Interviewer: How does a nanobody grip a mostly helical surface where phenylalanines and a methionine lie among charged and hydroxyl-bearing side chains? That is the problem posed by this putative pterin-4-alpha-carbinolamine dehydratase from Flavobacteriaceae.

The target sequence is: MEKLTPSSIQERIQKLPGWTYNGNAIETQLKFKDFKEAFSVMTRIAFECEALNHHPDWKNVYNQLHIALNTHDVQGITDKDFALAHKIQDILSD

The starting nanobody is: QWQLVESGGGLVQAGGSLRLSCTASGFPSRPYVFAWYRQTAGNEREWVAFIYSSGKIYYAKSVKGRFTISRDNAKNTVYLQMNSLKPEDTAVYYCATLRFYGGGFDFEIYWGQGTPVTVSS

Predicted starting complex, target first:
């Protein structure tokens, strides 16, 4: 799995509304109607994480969910990070 | 021991119906969520439907309007009623549930053995 260059990250993140690159991870902050909705989305994301064998660094507080993605093995951002981010966006648009 | 056991798969002609069931046993509490996934040869498992203890239900676009998920909490059983079946629905169908632990940061997914469904032309 190859580490993406900063310019590649910058180009690809433009296709992910609501996501930003902080120099270490690509990340998003999500707000839901209530905890039930946040938790149901987390559950659906968990199944995608297993399918990709790739897991986020995430934090849920009531109706808010912060998600940060990077690939620790290469200490950077890879195609897996963007693949999971796109799956998350698919879940959110349902 | 924590177990999910699927049944009801088989061979059916296009346009036909099948009802899958999945019974959870050995879990310390009623599962919060049941999911159905399916897998075709050479492909990743794909989600089909989710049902939560709250009553919330989600369907994949490819099955919406044809499949119905339901649960019987007294029996710890989830069902998938599959109508208007197409050859594209041919897959091994898996029942799943999920448990969060470690203060909510970690999770583990439990899968059944799978039940094969073949839809012929």

Designer: All structures and binding effects here are predictions from modelled interfaces, not measurements. Numbering runs sequentially along each chain, without an antibody scheme. Each variant is compared with its parent, the best design so far.

Interviewer: In the binder's CDR3, F100 rests against target F39 and M42, and F107 against target A46, H55 and W58. Does F100W/F107Y improve predicted affinity?

Designer: Yes, predicted affinity is better, and this becomes the parent. W100 keeps the old contacts, adds target T43, A46 and W58, and hydrogen-bonds to T43. Y107 touches target A46 and hydrogen-bonds to H55. Aromatics bearing polar groups may suit this mixed surface, though neither mutation can be credited alone.

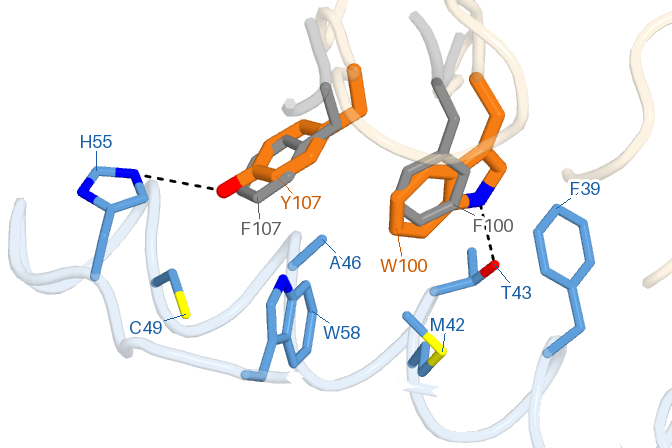
F100W/F107Y near target F39, M42, T43, A46, H55 and W58, with old side chains gray, new ones orange and target residues blue. Only one of the repeated predictions is pictured each time, with dashes for its possible hydrogen bonds; the text goes by what most predictions agree on, which may be fewer bonds.

Interviewer: Binder G104, in CDR3, has no steady target contact. Would you expect G104D to bind less well?

Designer: No, comparable binding is expected, so the parent stays. D104 and its neighbor F105 both reach target W58, without evident benefit.

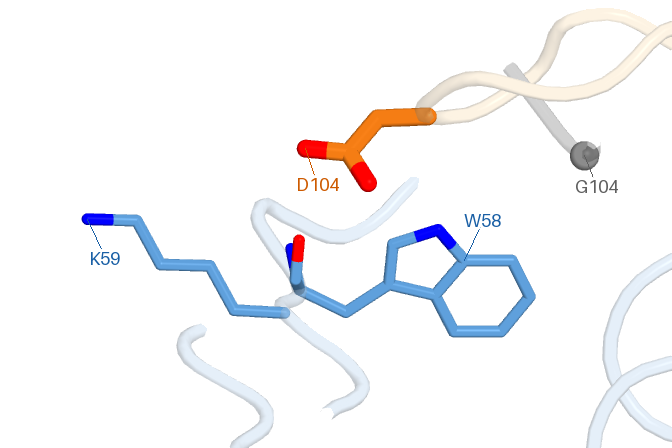
G104D near target W58 and K59, with the parent overlaid on the new pose.

Interviewer: In CDR2, Y52 touches target S40 and T43 and hydrogen-bonds to the S40 backbone. Does Y52F make a better or worse binder?

Designer: A better one, by prediction, and it is carried forward. F52 still meets target S40 and T43 and adds R44. Perhaps the hydroxyl's bond does not repay the cost of stripping away its water.

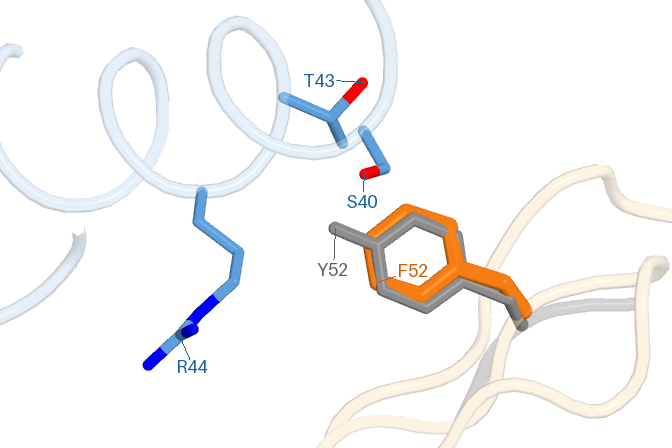
Y52F beside target S40, T43 and R44.

Interviewer: R30 in CDR1 has no steady partner, while I109 in CDR3 lies against target F47 and E50. Is R30I/I109V stronger, weaker or unchanged?

Designer: Weaker in the prediction. I30 finds no partner either. V109 keeps both contacts, but binder W111 loses target F47 and binder L98 loses target T43. Looser packing may outweigh gains elsewhere, though this pair cannot separate the mutations.

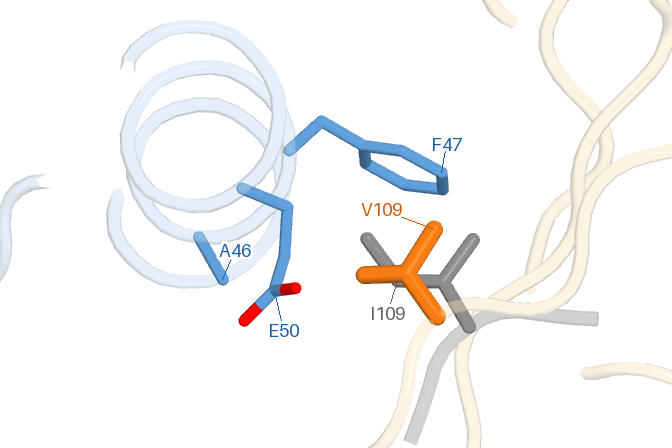
I109V beside target A46, F47 and E50.

Interviewer: Binder F52 sits against target S40, T43 and R44. Does F52R raise computed affinity?

Designer: No, predicted affinity is far poorer, and no reliable binding pose emerges. Replacing a ring with a positive charge beside target R44 is a plausible cause.

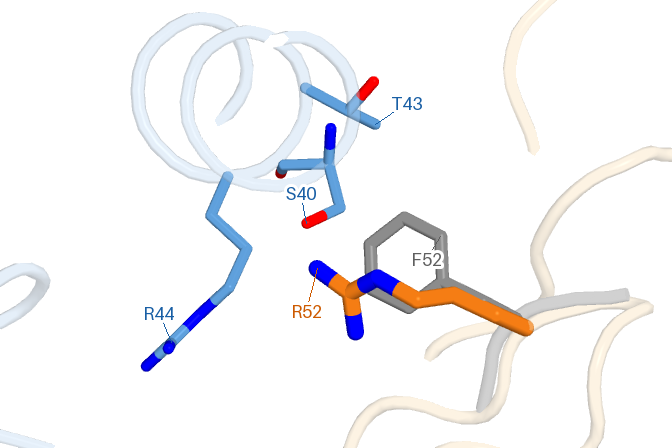
F52R near target S40, T43 and R44, overlaid on the parent's pose.

Interviewer: Would I109V alone, at the binder's contact with target F47 and E50, be expected to weaken binding?

Designer: Yes, weaker binding is predicted. Valine touches both residues, but binder W111 again loses target F47. So R30I is not needed for a decline, and isoleucine's extra carbon probably helps fill this patch.

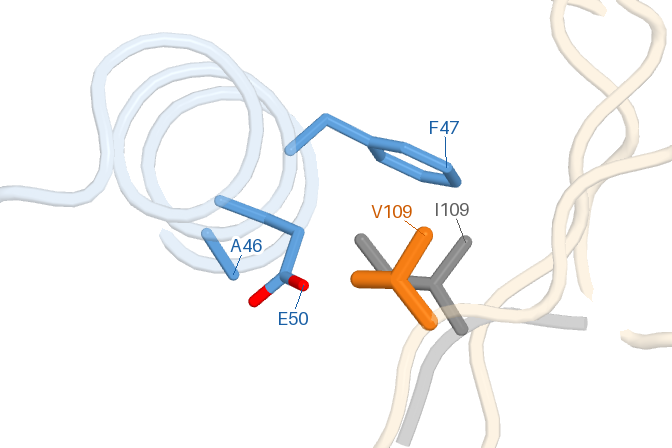
I109V with target A46, F47 and E50.

Interviewer: In the parent, binder Y107 contacts target A46, E50 and H55, hydrogen-bonding to all three, to A46 through its backbone. Is Y107L better or worse?

Designer: Far worse in the prediction, with no dependable placement on the target. Leucine has neither ring nor hydroxyl, so it likely sacrifices both flat packing and polar bonds.

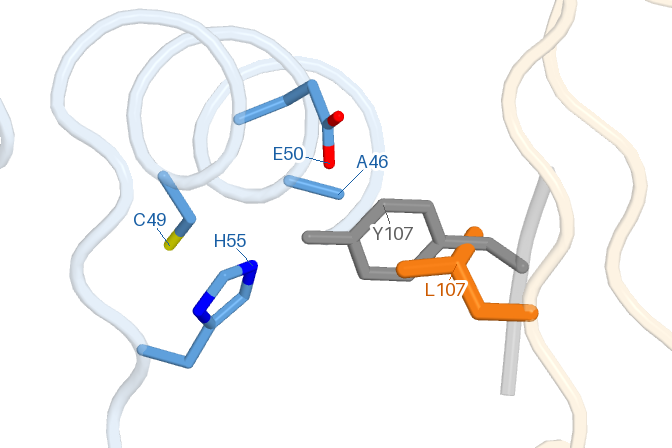
Y107L among target A46, C49, E50 and H55.

Interviewer: Y58 in CDR2 leans on target R44. Where does Y58M fall: stronger, weaker or no change?

Designer: Much weaker, the prediction says. M58 still reaches target R44, but binder F52 loses it, and binder Y32 and L98 lose target T43, while other contacts appear. A flat ring may support the arginine better than a flexible chain does.

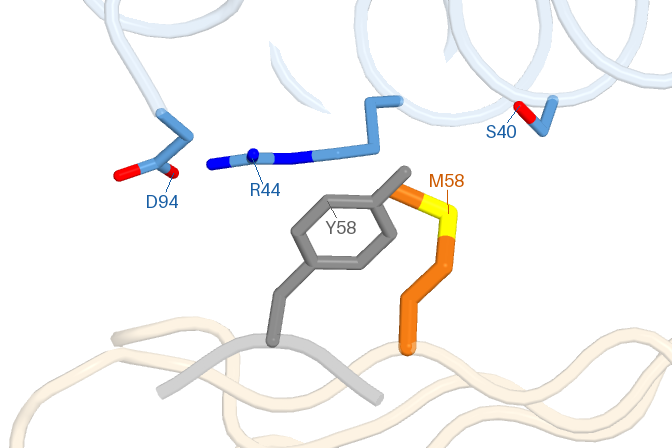
Y58M near target S40, R44 and D94.

Interviewer: Binder G104 only grazes target F39, and binder I109 meets target F47 and E50. Does G104M/I109Y improve predicted affinity?

Designer: No, computed affinity drops sharply. M104 reaches target M42 and N60, and Y109 adds a bond to the target A46 backbone. However, binder Y107 loses its bond to target H55, and binder W100 loses target A46. The added bulk may disturb CDR3, through either mutation or both.

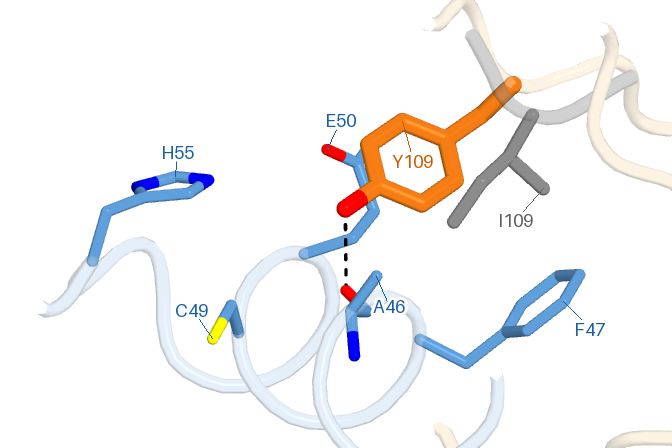
I109Y among target A46, F47, C49, E50 and H55.

Interviewer: F50 in CDR2 contacts target R44 and F47. Is weaker binding predicted for F50W?

Designer: No, far better binding is expected, making this the new parent. W50 keeps both contacts and extends to target E48 and I91, while binder framework residue Y37 gains a hydrogen bond to target E48. The larger ring seems to cover unused surface, outweighing a few contacts lost elsewhere.

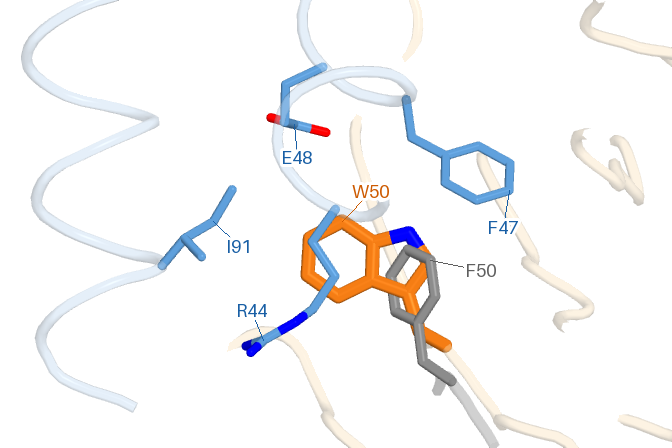
F50W beside target R44, F47, E48 and I91.

Interviewer: In CDR3, L98 touches target A46 and F47, and W100 spans target F39, M42, T43 and W58. Does L98W/W100I help or hurt?

Designer: It is predicted to hurt greatly, leaving no trustworthy pose. W98 might crowd the helix, or I100 might leave a gap and forfeit the bond to target T43. Their effects cannot be separated.

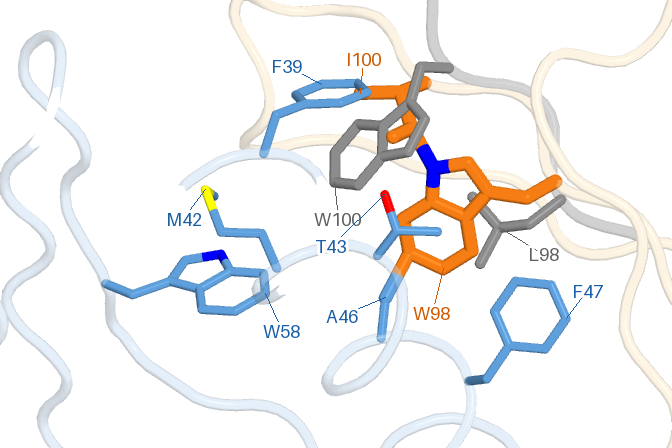
L98W/W100I near target F39, M42, T43, A46, F47 and W58.

Interviewer: Y32 in CDR1 rests on target F39 and T43, while F105 in CDR3 has no stable contact. How would you classify Y32R/F105V?

Designer: As a much weaker binder in the prediction. Neither new residue holds the target steadily. Losing the Y32 ring is the visible explanation, but F105V could also alter its loop.

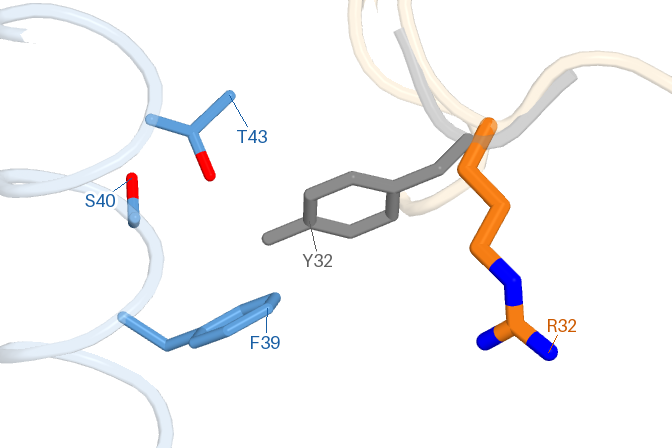
Y32R near target F39, S40 and T43.

Interviewer: Binder Y58 now touches target R44 and D94, with a hydrogen bond to R44. Does Y58I give better predicted affinity?

Designer: No, modelled affinity is far poorer. I58 retains only packing against target R44, and a new salt bridge from binder K56 to target E37 does not compensate. As with methionine, hydrophobicity alone appears insufficient.

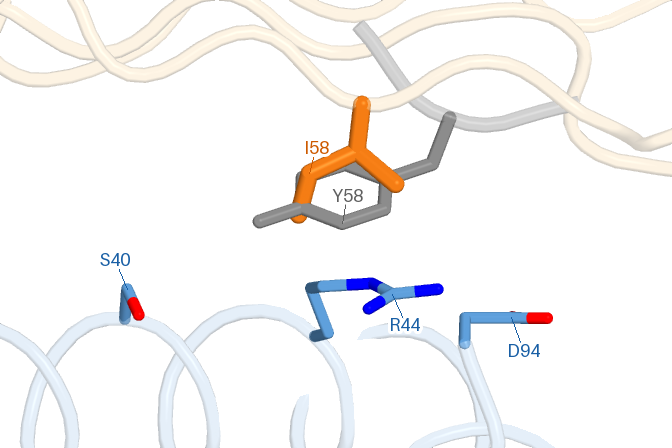
Y58I beside target S40, R44 and D94.

Interviewer: Binder F52 now lies against target T43 and R44. Is F52L predicted to bind less well?

Designer: Yes, much weaker binding is expected. Leucine merely brushes target S40, and binder Y58 loses its bond to target R44. Together with F52R, this suggests that the ring's shape and reach matter.

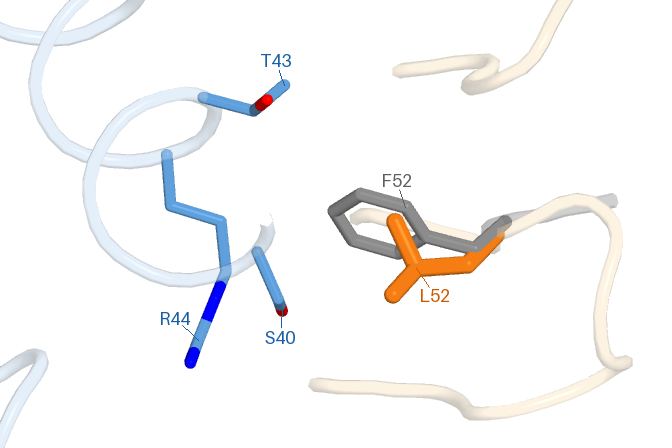
F52L with target S40, T43 and R44.

Interviewer: Take binder Y32 again, against target F39 and T43. Is Y32Q better or worse?

Designer: Far worse, by prediction. Q32 scarcely reaches target F39, and binder Y58 loses its bond to target R44. This single mutation supports the inference that aromatic packing matters at position 32.

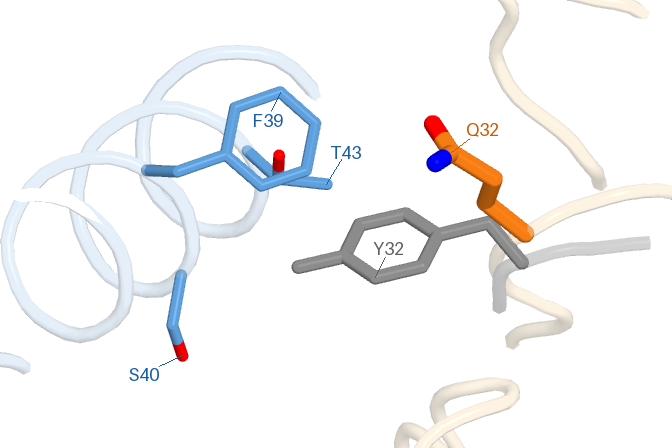
Y32Q beside target F39, S40 and T43.

Interviewer: I109T changes the binder's contact with target F47 and E50. Stronger, weaker or the same?

Designer: Predicted binding is weaker. T109 keeps target E50 but loses F47, probably because a smaller, polar side chain covers that ring poorly.

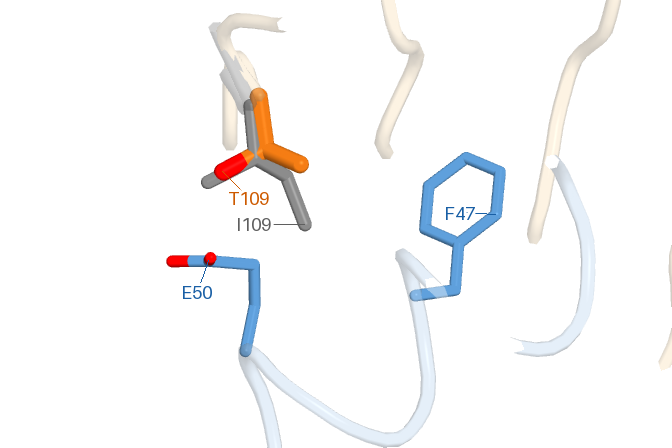
I109T near target F47 and E50.

Interviewer: V33 in CDR1 touches target F47, as does binder I109, which also meets target E50. Does V33W/I109L increase modelled affinity?

Designer: No, predicted affinity falls steeply, and the pose is uncertain. Tryptophan may overfill the space beside target F47, although leucine's different branching could contribute.

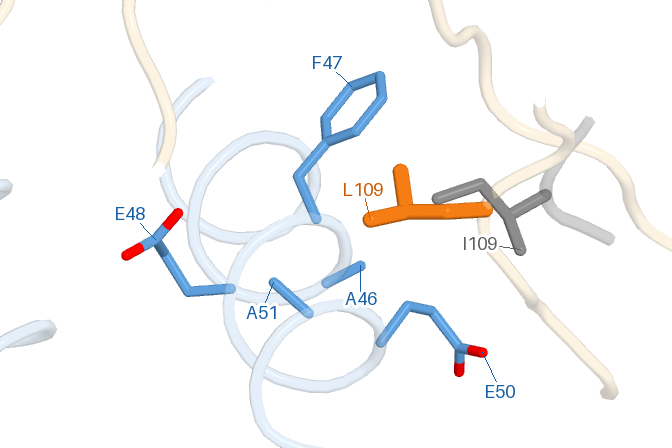
I109L near target A46, F47, E48, E50 and A51, overlaid on the parent's pose.

Interviewer: Binder L98 nestles against target A46 and F47. Would L98E be expected to weaken binding?

Designer: Yes, a large loss is expected, with no credible pose to inspect. Burying a carboxylate against two nonpolar residues is likely costly.

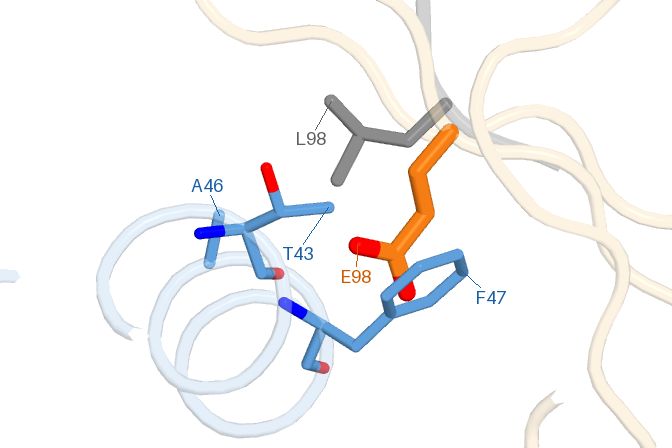
L98E near target T43, A46 and F47, overlaid on the parent's pose.

Interviewer: Which design comes out best overall?

Designer: The one carrying F50W/Y52F/F100W/F107Y. Its interface is confidently modelled, and it is predicted to bind far better than the starting nanobody.

Its sequence is: QWQLVESGGGLVQAGGSLRLSCTASGFPSRPYVFAWYRQTAGNEREWVAWIFSSGKIYYAKSVKGRFTISRDNAKNTVYLQMNSLKPEDTAVYYCATLRWYGGGFDYEIYWGQGTPVTVSS

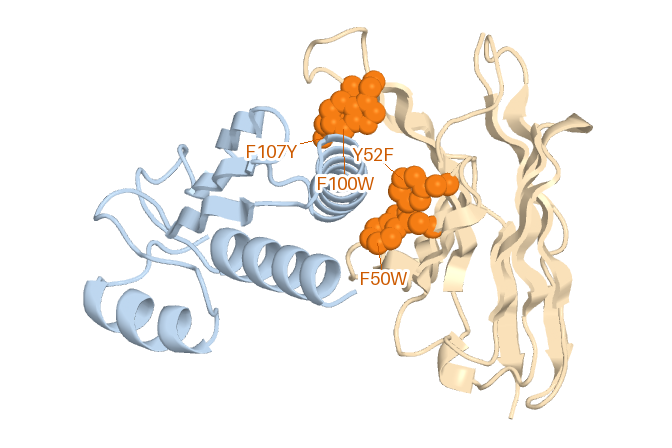
The final complex, with the target pale blue, the binder pale orange and side chains that differ from the start as orange spheres.

Interviewer: What does this target want from a binder?

Designer: The predictions favor a close-fitting hydrophobic collar around target F47, formed by binder V33, A35, Y37, W50, A96, L98 and I109. Tryptophan is preferred to phenylalanine at binder position 50, and isoleucine to valine or threonine at 109.

They also favor aromatics along the helix: binder Y32 and W100 around target F39 and T43, binder F52 and Y58 beside target R44, and binder Y107 at target A46 and E50. The rings at 58, 100 and 107 also supply hydrogen bonds, whereas 52 fares better without a hydroxyl.

They argue against replacing those rings with nonaromatic side chains, or placing arginine at binder position 52 or glutamate at 98. Variants with extra bulk at 33, 98 or 109 also fare badly, though each carries a second mutation. New contacts alone, like those at 104, do not ensure better predicted binding.